# Side-chain choices in a minibinder against a Helicobacter DUF2018 protein

The target was the DUF2018 domain-containing protein from Helicobacter.

Target sequence: MLEDLEVFEGDPVEKWQDVLLHASQKLVRAELERFLELQALSALLLEEAGLEEKLEESLKTCKCDFALQRRVQTKKIDLVMTSMANILGHE

Starting binder sequence: SKARYVRKLIKYLQMLYMQYKALGGVSKEEFKLFKKIYKILKKMEKVAEEVPEEEQEEILEELKEEAKEEIEELEEVSKHPPKLLMDLVNLV

Computed backbone of the complex, before any changes:
Amino acid sequence: MLEDLEVFEGDPVEKWQDVLLHASQKLVRAELERFLELQALSALLLEEAGLEEKLEESLKTCKCDFALQRRVQTKKIDLVMTSMANILGHE
Amino acid sequence: SKARYVRKLIKYLQMLYMQYKALGGVSKEEFKLFKKIYKILKKMEKVAEEVPEEEQEEILEELKEEAKEEIEELEEVSKHPPKLLMDLVNLV
């Protein structure tokens, strides 16, 4: 009974790491390229919008703003699941 | 191996649960379905590890259909199902 609850708890990044460690080198490389491209394009769009300084401040603020941390965590979960789906869909 | 793939599906299900918690929580009905899906995936893992390969396909196909039905039921009972929920149907 209590084991059922514990099965579903944990750290999203650790679960992502485990999937990456057990995927082929080819799929891991492709996923890293996809993720880096997404991050690079996002950074370019932020620069074009003039938001790079606001992002830097948000990175600092996130270390102590728990409401922001929760919102960031939700987005991190989305990113991890998208990555996992990409890897699993090409295996 | 098929077992390794299923273990990754289980990780995906666990992430989906965390997504539900982050977005507003998991109802009793939703949690029952998460447990059902988890048990089906664990059965698939066990079949992939322990059943002779020539006997696996029919058993795994039945378990896949059972899992898909429960995932679809989870979508139906969810007020705001995440987009990535139905990706699990395609991955199974």
């Amino acid at each position: 009974m209590l084991e059922d609850l514990e099965v579903f708890e944990g750290d999203p990044v650790e679960k992502w790491q485990d999937v990456l460690l057990h995927a082929s080198q080819k799929l891991v490389r492709a996923e890293l390229e996809r993720f880096l491209e997404l991050q690079a394009l996002s950074a370019l769009l932020l620069e074009e919008a003039g938001l790079e300084e606001k992002l830097e401040e948000s990175l600092k603020t996130c270390k102590c703003d728990f409401a922001l941390q929760r919102r960031v965590q939700t987005k991190k979960i989305d990113l991890v699941m998208t990555s996992m789906a990409n890897i699993l869909g090409h295996e | 191996s098929k077992a390794r793939y299923v273990r990754k599906l289980i990780k995906y299900l666990q992430m989906l649960y965390m997504q539900y918690k982050a977005l507003g929580g998991v109802s009793k009905e939703e949690f029952k379905l998460f447990k059902k899906i988890y048990k089906i995936l664990k059965k698939m893992e066990k079949v992939a590890e322990e059943v002779p390969e020539e006997e696996q396909e029919e058993i795994l196909e039945e378990l896949k259909e059972e899992a898909k039905e429960e995932i679809e039921e989870l979508e139906e009972v969810s007020k705001h199902p995440p987009k990535l929920l139905m990706d699990l149907v395609n991955l199974v």

All structures and outcomes described here were computed, not measured in an experiment.

## 1. Gln19→Ile and Tyr38→Asn

The binder mutations Gln19→Ile in helix 1 and Tyr38→Asn in helix 2 were together computed to be strongly unfavorable relative to the starting design, the first incumbent. Gln19 had lain against target Ile77 and Met81 and hydrogen-bonded to target Asp78, while Tyr38 had covered target Val7 and Phe8. The variant could not be placed reliably on the target. Losing either the hydrogen bond or the nonpolar cover could have been responsible.

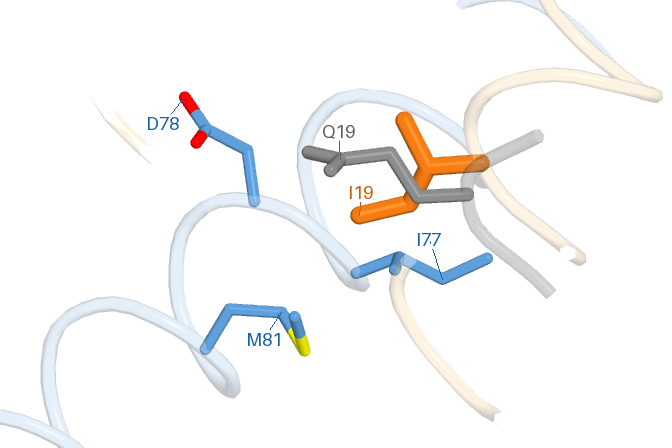
Binder Gln19→Ile with target Ile77, Asp78 and Met81, showing the old side chain in gray, the new one in orange and target residues in blue. These views use one predicted model apiece and draw its polar contacts as dashes; the text goes by what most predictions agree on, which may be fewer bonds.

## 2. Ala3→Lys, Lys8→Arg and Met15→Leu

Three helix 1 mutations, Ala3→Lys, Lys8→Arg and Met15→Leu, were computed to be unfavorable as a set. Position 3 made no lasting target contact in either form. Arg8 kept the hydrogen bond to the backbone of target His22 but lost lysine's salt bridge with target Glu91, and Leu15 no longer reached target Ile77. Even conservative replacements thus altered the interface, although none could be blamed individually.

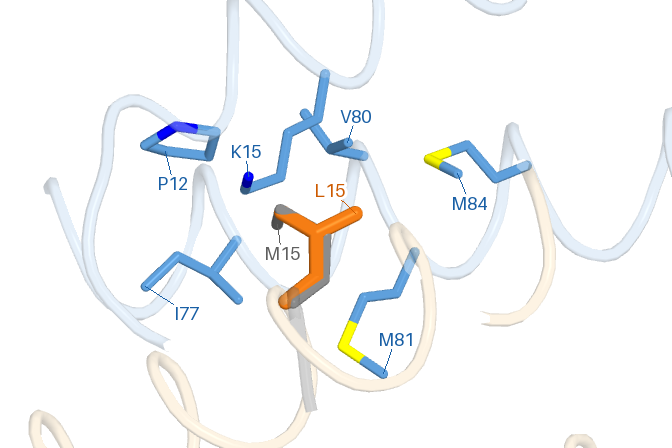
Binder Met15→Leu with target Pro12, Lys15, Ile77, Val80, Met81 and Met84.

## 3. Tyr38→Lys

On its own, Tyr38→Lys was computed to be strongly unfavorable. No dependable bound arrangement emerged once a charged side chain replaced the ring lying on target Val7 and Phe8. This nonpolar patch probably tolerated a polar partner poorly, which would also fit the asparagine in variant 1.

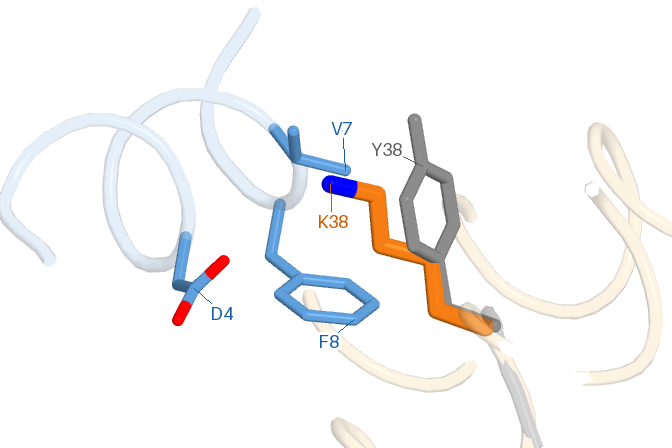
Binder Tyr38→Lys, overlaid on the incumbent's pose, with target Asp4, Val7 and Phe8.

## 4. Gln19→Tyr and Leu91→Tyr

Pairing Gln19→Tyr with Leu91→Tyr in helix 4 gave a variant computed to be unfavorable. Tyr19 spread across target Thr74, Ile77, Asp78 and Met81 but gave up glutamine's hydrogen bond. Tyr91 met target Ala85 and Leu88, as leucine had, while binder Phe31 lost touch with target Leu5. The contacts did not reveal which tyrosine carried the cost.

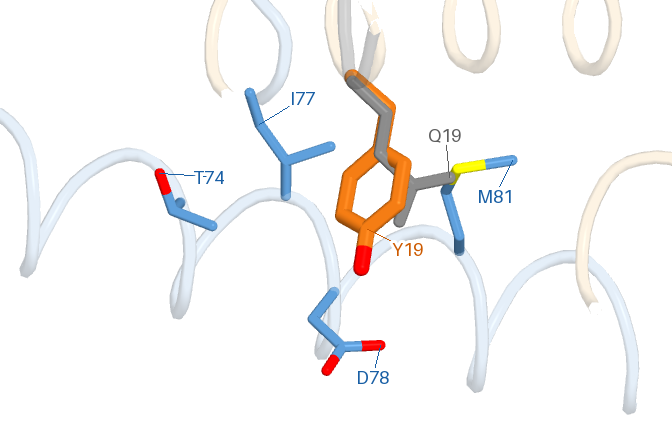
Binder Gln19→Tyr with target Thr74, Ile77, Asp78 and Met81.

## 5. Leu16→Gln and Lys35→Leu

The variant carrying Leu16→Gln in helix 1 and Lys35→Leu in helix 2 was computed to be strongly unfavorable. In the incumbent, Leu16 rested on target Met81 and Lys35 on target Asp4; the variant yielded no trustworthy complex. Either mutation plausibly created a mismatch, one setting a polar amide beside methionine and the other removing a positive charge near an acid.

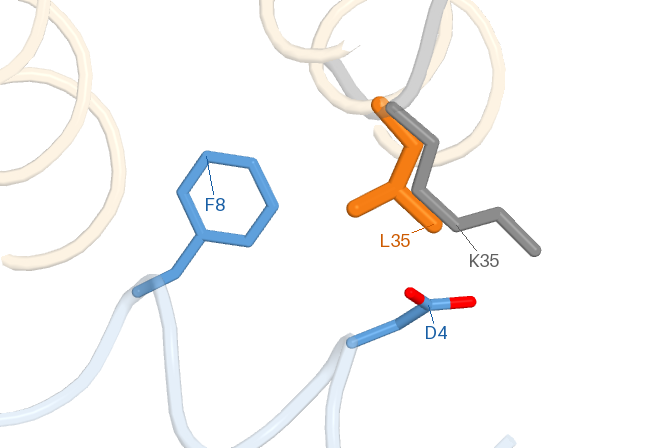
Binder Lys35→Leu, overlaid on the incumbent's pose, with target Asp4 and Phe8.

## 6. Tyr38→Val

Tyr38→Val was computed to be roughly neutral, and the incumbent stayed. The smaller side chain lost target Val7 but still met target Phe8. Set beside the lysine result, this suggested that position 38 needed nonpolar character more than an aromatic ring.

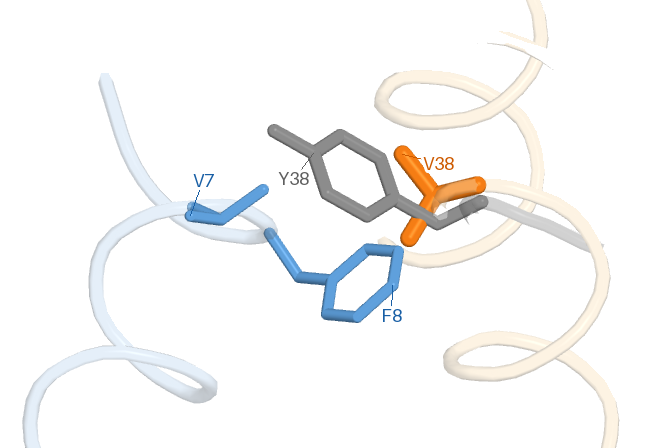
Binder Tyr38→Val with target Val7 and Phe8.

## 7. Leu9→Tyr

In helix 1, Leu9→Tyr was computed to be strongly unfavorable. Leu9 had only grazed target Leu88, yet the variant had no reliable placement on the target. So slight a contact did not explain the result; the larger ring may have crowded the interface or the binder's own core.

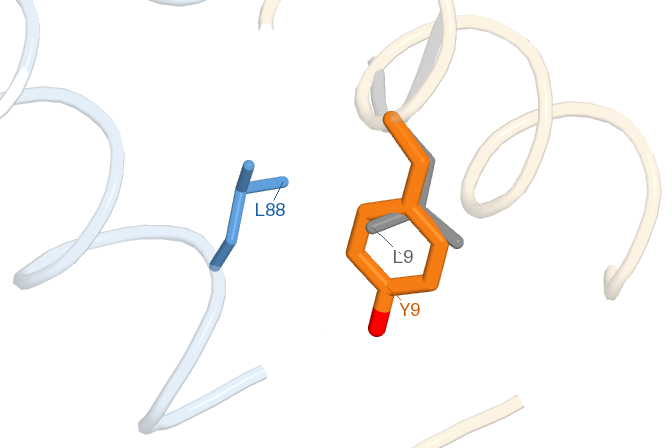
Binder Leu9→Tyr with target Leu88.

## 8. Met15→Ile and Met18→Tyr

Two helix 1 mutations, Met15→Ile and Met18→Tyr, were jointly computed to be unfavorable. Ile15 fell short of target Ile77. Tyr18 reached target Glu9 and hydrogen-bonded to the backbone of target Gly10, but lost contact with target Lys15. The added hydrogen bond evidently did not offset the costs of the pair.

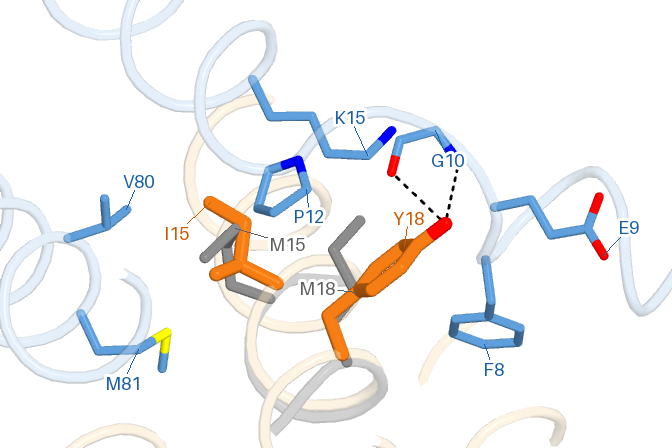
Binder Met15→Ile and Met18→Tyr with target Phe8, Glu9, Gly10, Pro12, Lys15, Val80 and Met81.

## 9. Leu91→Lys

The helix 4 mutation Leu91→Lys was computed to be favorable, and this variant became the incumbent. Leucine had lain on target Ala85 and Leu88, whereas lysine hydrogen-bonded to the backbone of target Gly89. Carbonyls near the end of a helix often lack partners, which may explain why a flexible, positively charged donor suited this site. A new salt bridge between binder Lys21 and target Glu9 may also have helped.

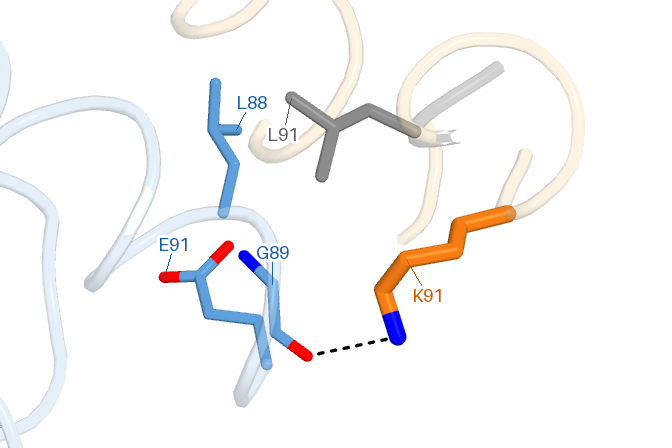
Binder Leu91→Lys, with the earlier binder overlaid on the new pose, beside target Leu88, Gly89 and Glu91.

## 10. Leu23→Lys

Introduced into helix 1 of the new incumbent, Leu23→Lys was computed to make little difference and was not retained. Leucine had only brushed target Thr74; lysine settled against it and formed a salt bridge with target Asp78. Surface ion pairs often gain little because water already satisfies both charges, as may have happened here.

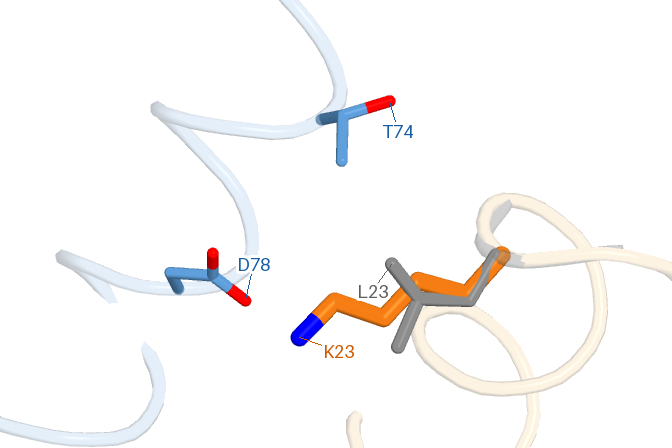
Binder Leu23→Lys with target Thr74 and Asp78.

## 11. Tyr38→Phe and Lys91→Gln

Together, Tyr38→Phe and Lys91→Gln were computed to be unfavorable. Phe38 preserved the contacts with target Val7 and Phe8, but Gln91 lost the hydrogen bond to target Gly89 and made only glancing contact. Position 91 was the likelier cause, though the mutations were not tested separately.

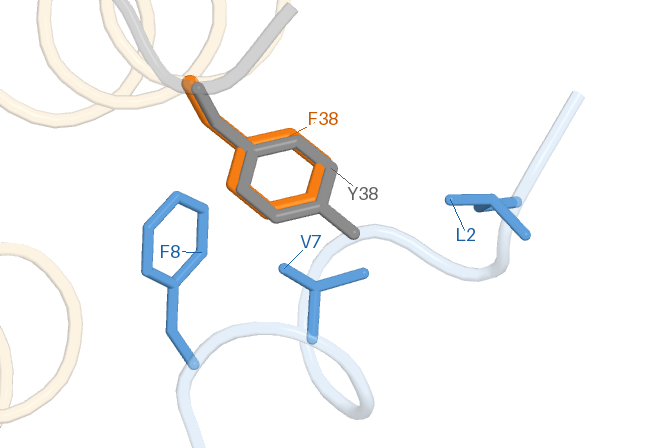
Binder Tyr38→Phe with target Leu2, Val7 and Phe8.

## 12. Met18→Phe

The single mutation Met18→Phe was computed to be unfavorable. The ring kept methionine's contacts with target Glu9, Gly10, Pro12 and Lys15 and added target Phe8. Elsewhere, however, binder Lys21, Phe31 and Tyr38 parted from target Glu9, Asp4 and Phe8, respectively. A rigid ring probably fitted this target loop less well than flexible methionine, consistent with the tyrosine in variant 8.

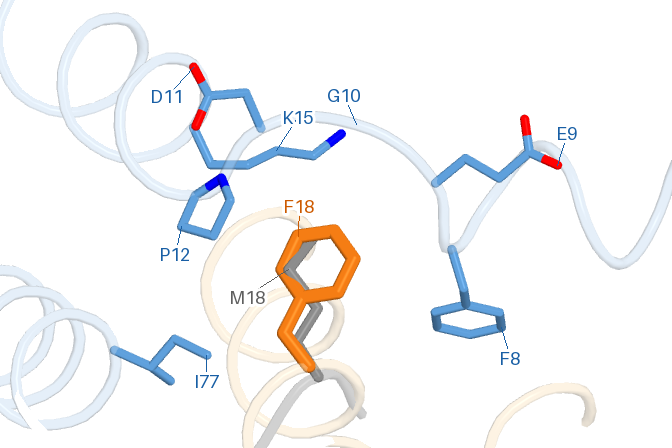
Binder Met18→Phe with target Phe8, Glu9, Gly10, Asp11, Pro12 and Lys15.

## 13. Gln14→Asp and Lys35→Tyr

Combining Gln14→Asp in helix 1 with Lys35→Tyr was computed to be strongly unfavorable. Gln14 had hydrogen-bonded to both target Lys15 and the backbone of target Val7. Asp14 formed a salt bridge with that lysine but lost the backbone bond, as expected of a carboxylate with no hydrogen to donate. Tyr35 gave up the incumbent's salt bridge with target Asp4. Either loss could have mattered.

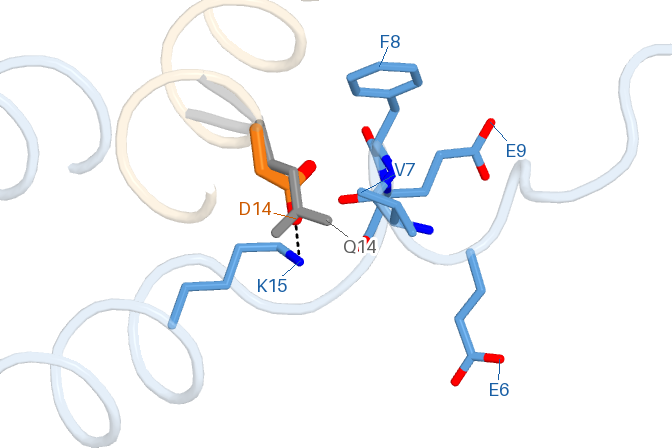
Binder Gln14→Asp with target Glu6, Val7, Phe8, Glu9 and Lys15.

## 14. Met15→Val and Leu84→His

Met15→Val and the loop mutation Leu84→His were computed to be favorable as a pair, and both joined Lys91 in the incumbent. Val15 kept target Pro12, Lys15, Met81 and Met84 while releasing target Ile77 and Val80. His84 rested on target Ala85, which leucine had scarcely reached, and binder Leu88 gained the same partner. Closer packing there may have outweighed the losses, but neither mutation could be credited alone. Losing target Ile77, as in variants 2 and 8, was evidently compatible with improvement.

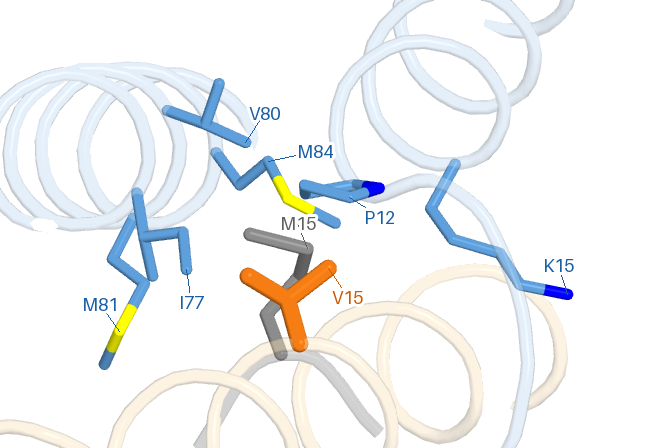
Binder Met15→Val with target Pro12, Lys15, Ile77, Val80, Met81 and Met84.

## 15. Lys8→Tyr

Against this incumbent, Lys8→Tyr was computed to be unfavorable. Tyrosine hydrogen-bonded to the backbones of target His22 and Ala23 but forfeited the salt bridge with target Glu91. Arginine had lost the same bridge in variant 2, suggesting that the site preferred lysine's particular combination of charge and shape.

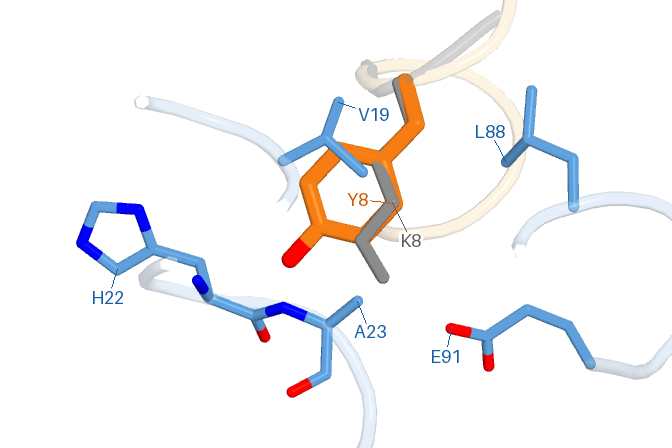
Binder Lys8→Tyr with target Val19, His22, Ala23, Leu88 and Glu91.

## 16. Leu23→Lys

Repeated with Val15 and His84 in place, Leu23→Lys was computed to be essentially neutral, leaving the incumbent unchanged. Lysine again met target Thr74 and paired with target Asp78. In two backgrounds, therefore, a chemically reasonable salt bridge brought no clear net benefit.

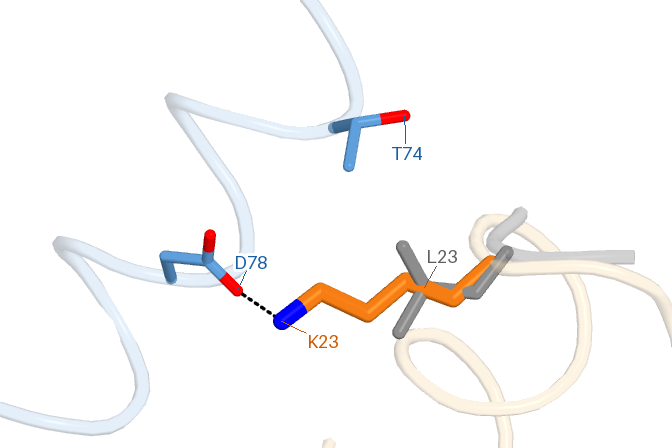
Binder Leu23→Lys beside target Thr74 and Asp78.

## 17. Lys11→Trp, Leu88→Asn and Lys91→Tyr

A variant with Lys11→Trp in helix 1 and Leu88→Asn and Lys91→Tyr in helix 4 was computed to be unfavorable. Trp11 added contact with target His22 but removed a positive charge beside target Asp18. Asn88 lost target Ala85, and Tyr91 touched target Gly89 without hydrogen-bonding to it. That last change echoed variant 11, although any of the three could have contributed.

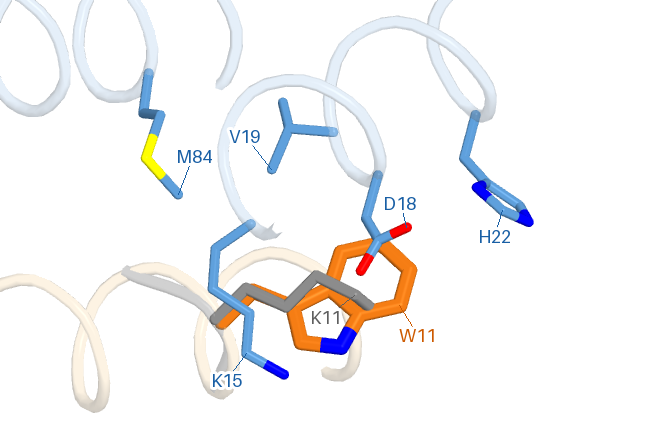
Binder Lys11→Trp with target Lys15, Asp18, Val19, His22 and Met84.

## 18. Arg4→His, Gln19→Trp and Phe31→Trp

Arg4→His and Gln19→Trp in helix 1, with Phe31→Trp in helix 2, were computed to be favorable, and all three entered the incumbent. Position 4 had no persistent target contact before or after. Trp19 lay across target Ile77, Asp78 and Met81 without glutamine's hydrogen bond, and Trp31 reached target Asp4 as well as target Leu5 and Phe8. Binder Ala22 and Leu23 settled on target Thr74, while binder Tyr12 and Val15 shed some contacts. The broad indole rings may have improved coverage of both patches, but no mutation was isolated.

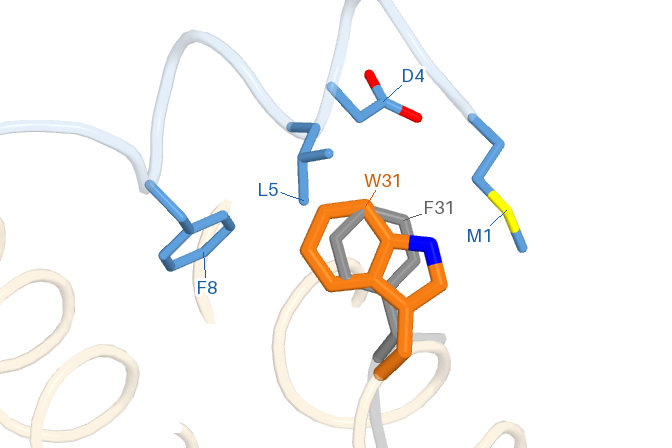
Binder Phe31→Trp with target Met1, Asp4, Leu5 and Phe8.

## The final design and the target's preferences

Variant 18 was the best overall and was computed to be far more favorable than the start. It carried Arg4→His, Met15→Val, Gln19→Trp, Phe31→Trp, Leu84→His and Leu91→Lys, and its interface was predicted with confidence.

Final binder sequence: SKAHYVRKLIKYLQVLYMWYKALGGVSKEEWKLFKKIYKILKKMEKVAEEVPEEEQEEILEELKEEAKEEIEELEEVSKHPPKHLMDLVNKV

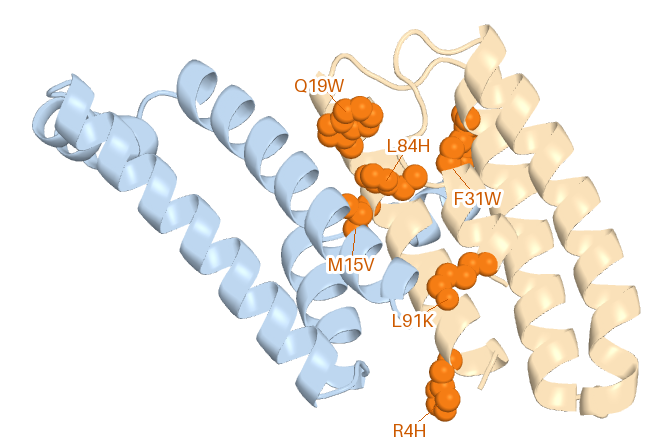
The final complex, with the target in pale blue, the binder in pale orange and side chains that differ from the start as orange spheres.

The predictions favored nonpolar cover over two target surfaces. Binder Leu13, Tyr17, Trp31, Phe34 and Tyr38 surrounded target Phe8, with valine also tolerated at position 38. Binder Tyr12, Val15, Leu16, Trp19 and Leu88 lined the target's helical stretch from Ile77 to Leu88. Val15 with His84, and the two tryptophans with His4, were supported only as combinations.

Around these surfaces, the predictions favored specific polar partners: lysine at binder position 8 for target Glu91, lysine at 91 near the backbone of target Gly89 and, on joint evidence only, glutamine at 14 for the backbone of target Val7 and lysine at 35 near target Asp4. Lysine at 23 offered no clear gain. The predictions argued against lysine at 38, tyrosine at 8 or 9 and phenylalanine at 18 and, less directly, against polar amides at 16, 38 and 88.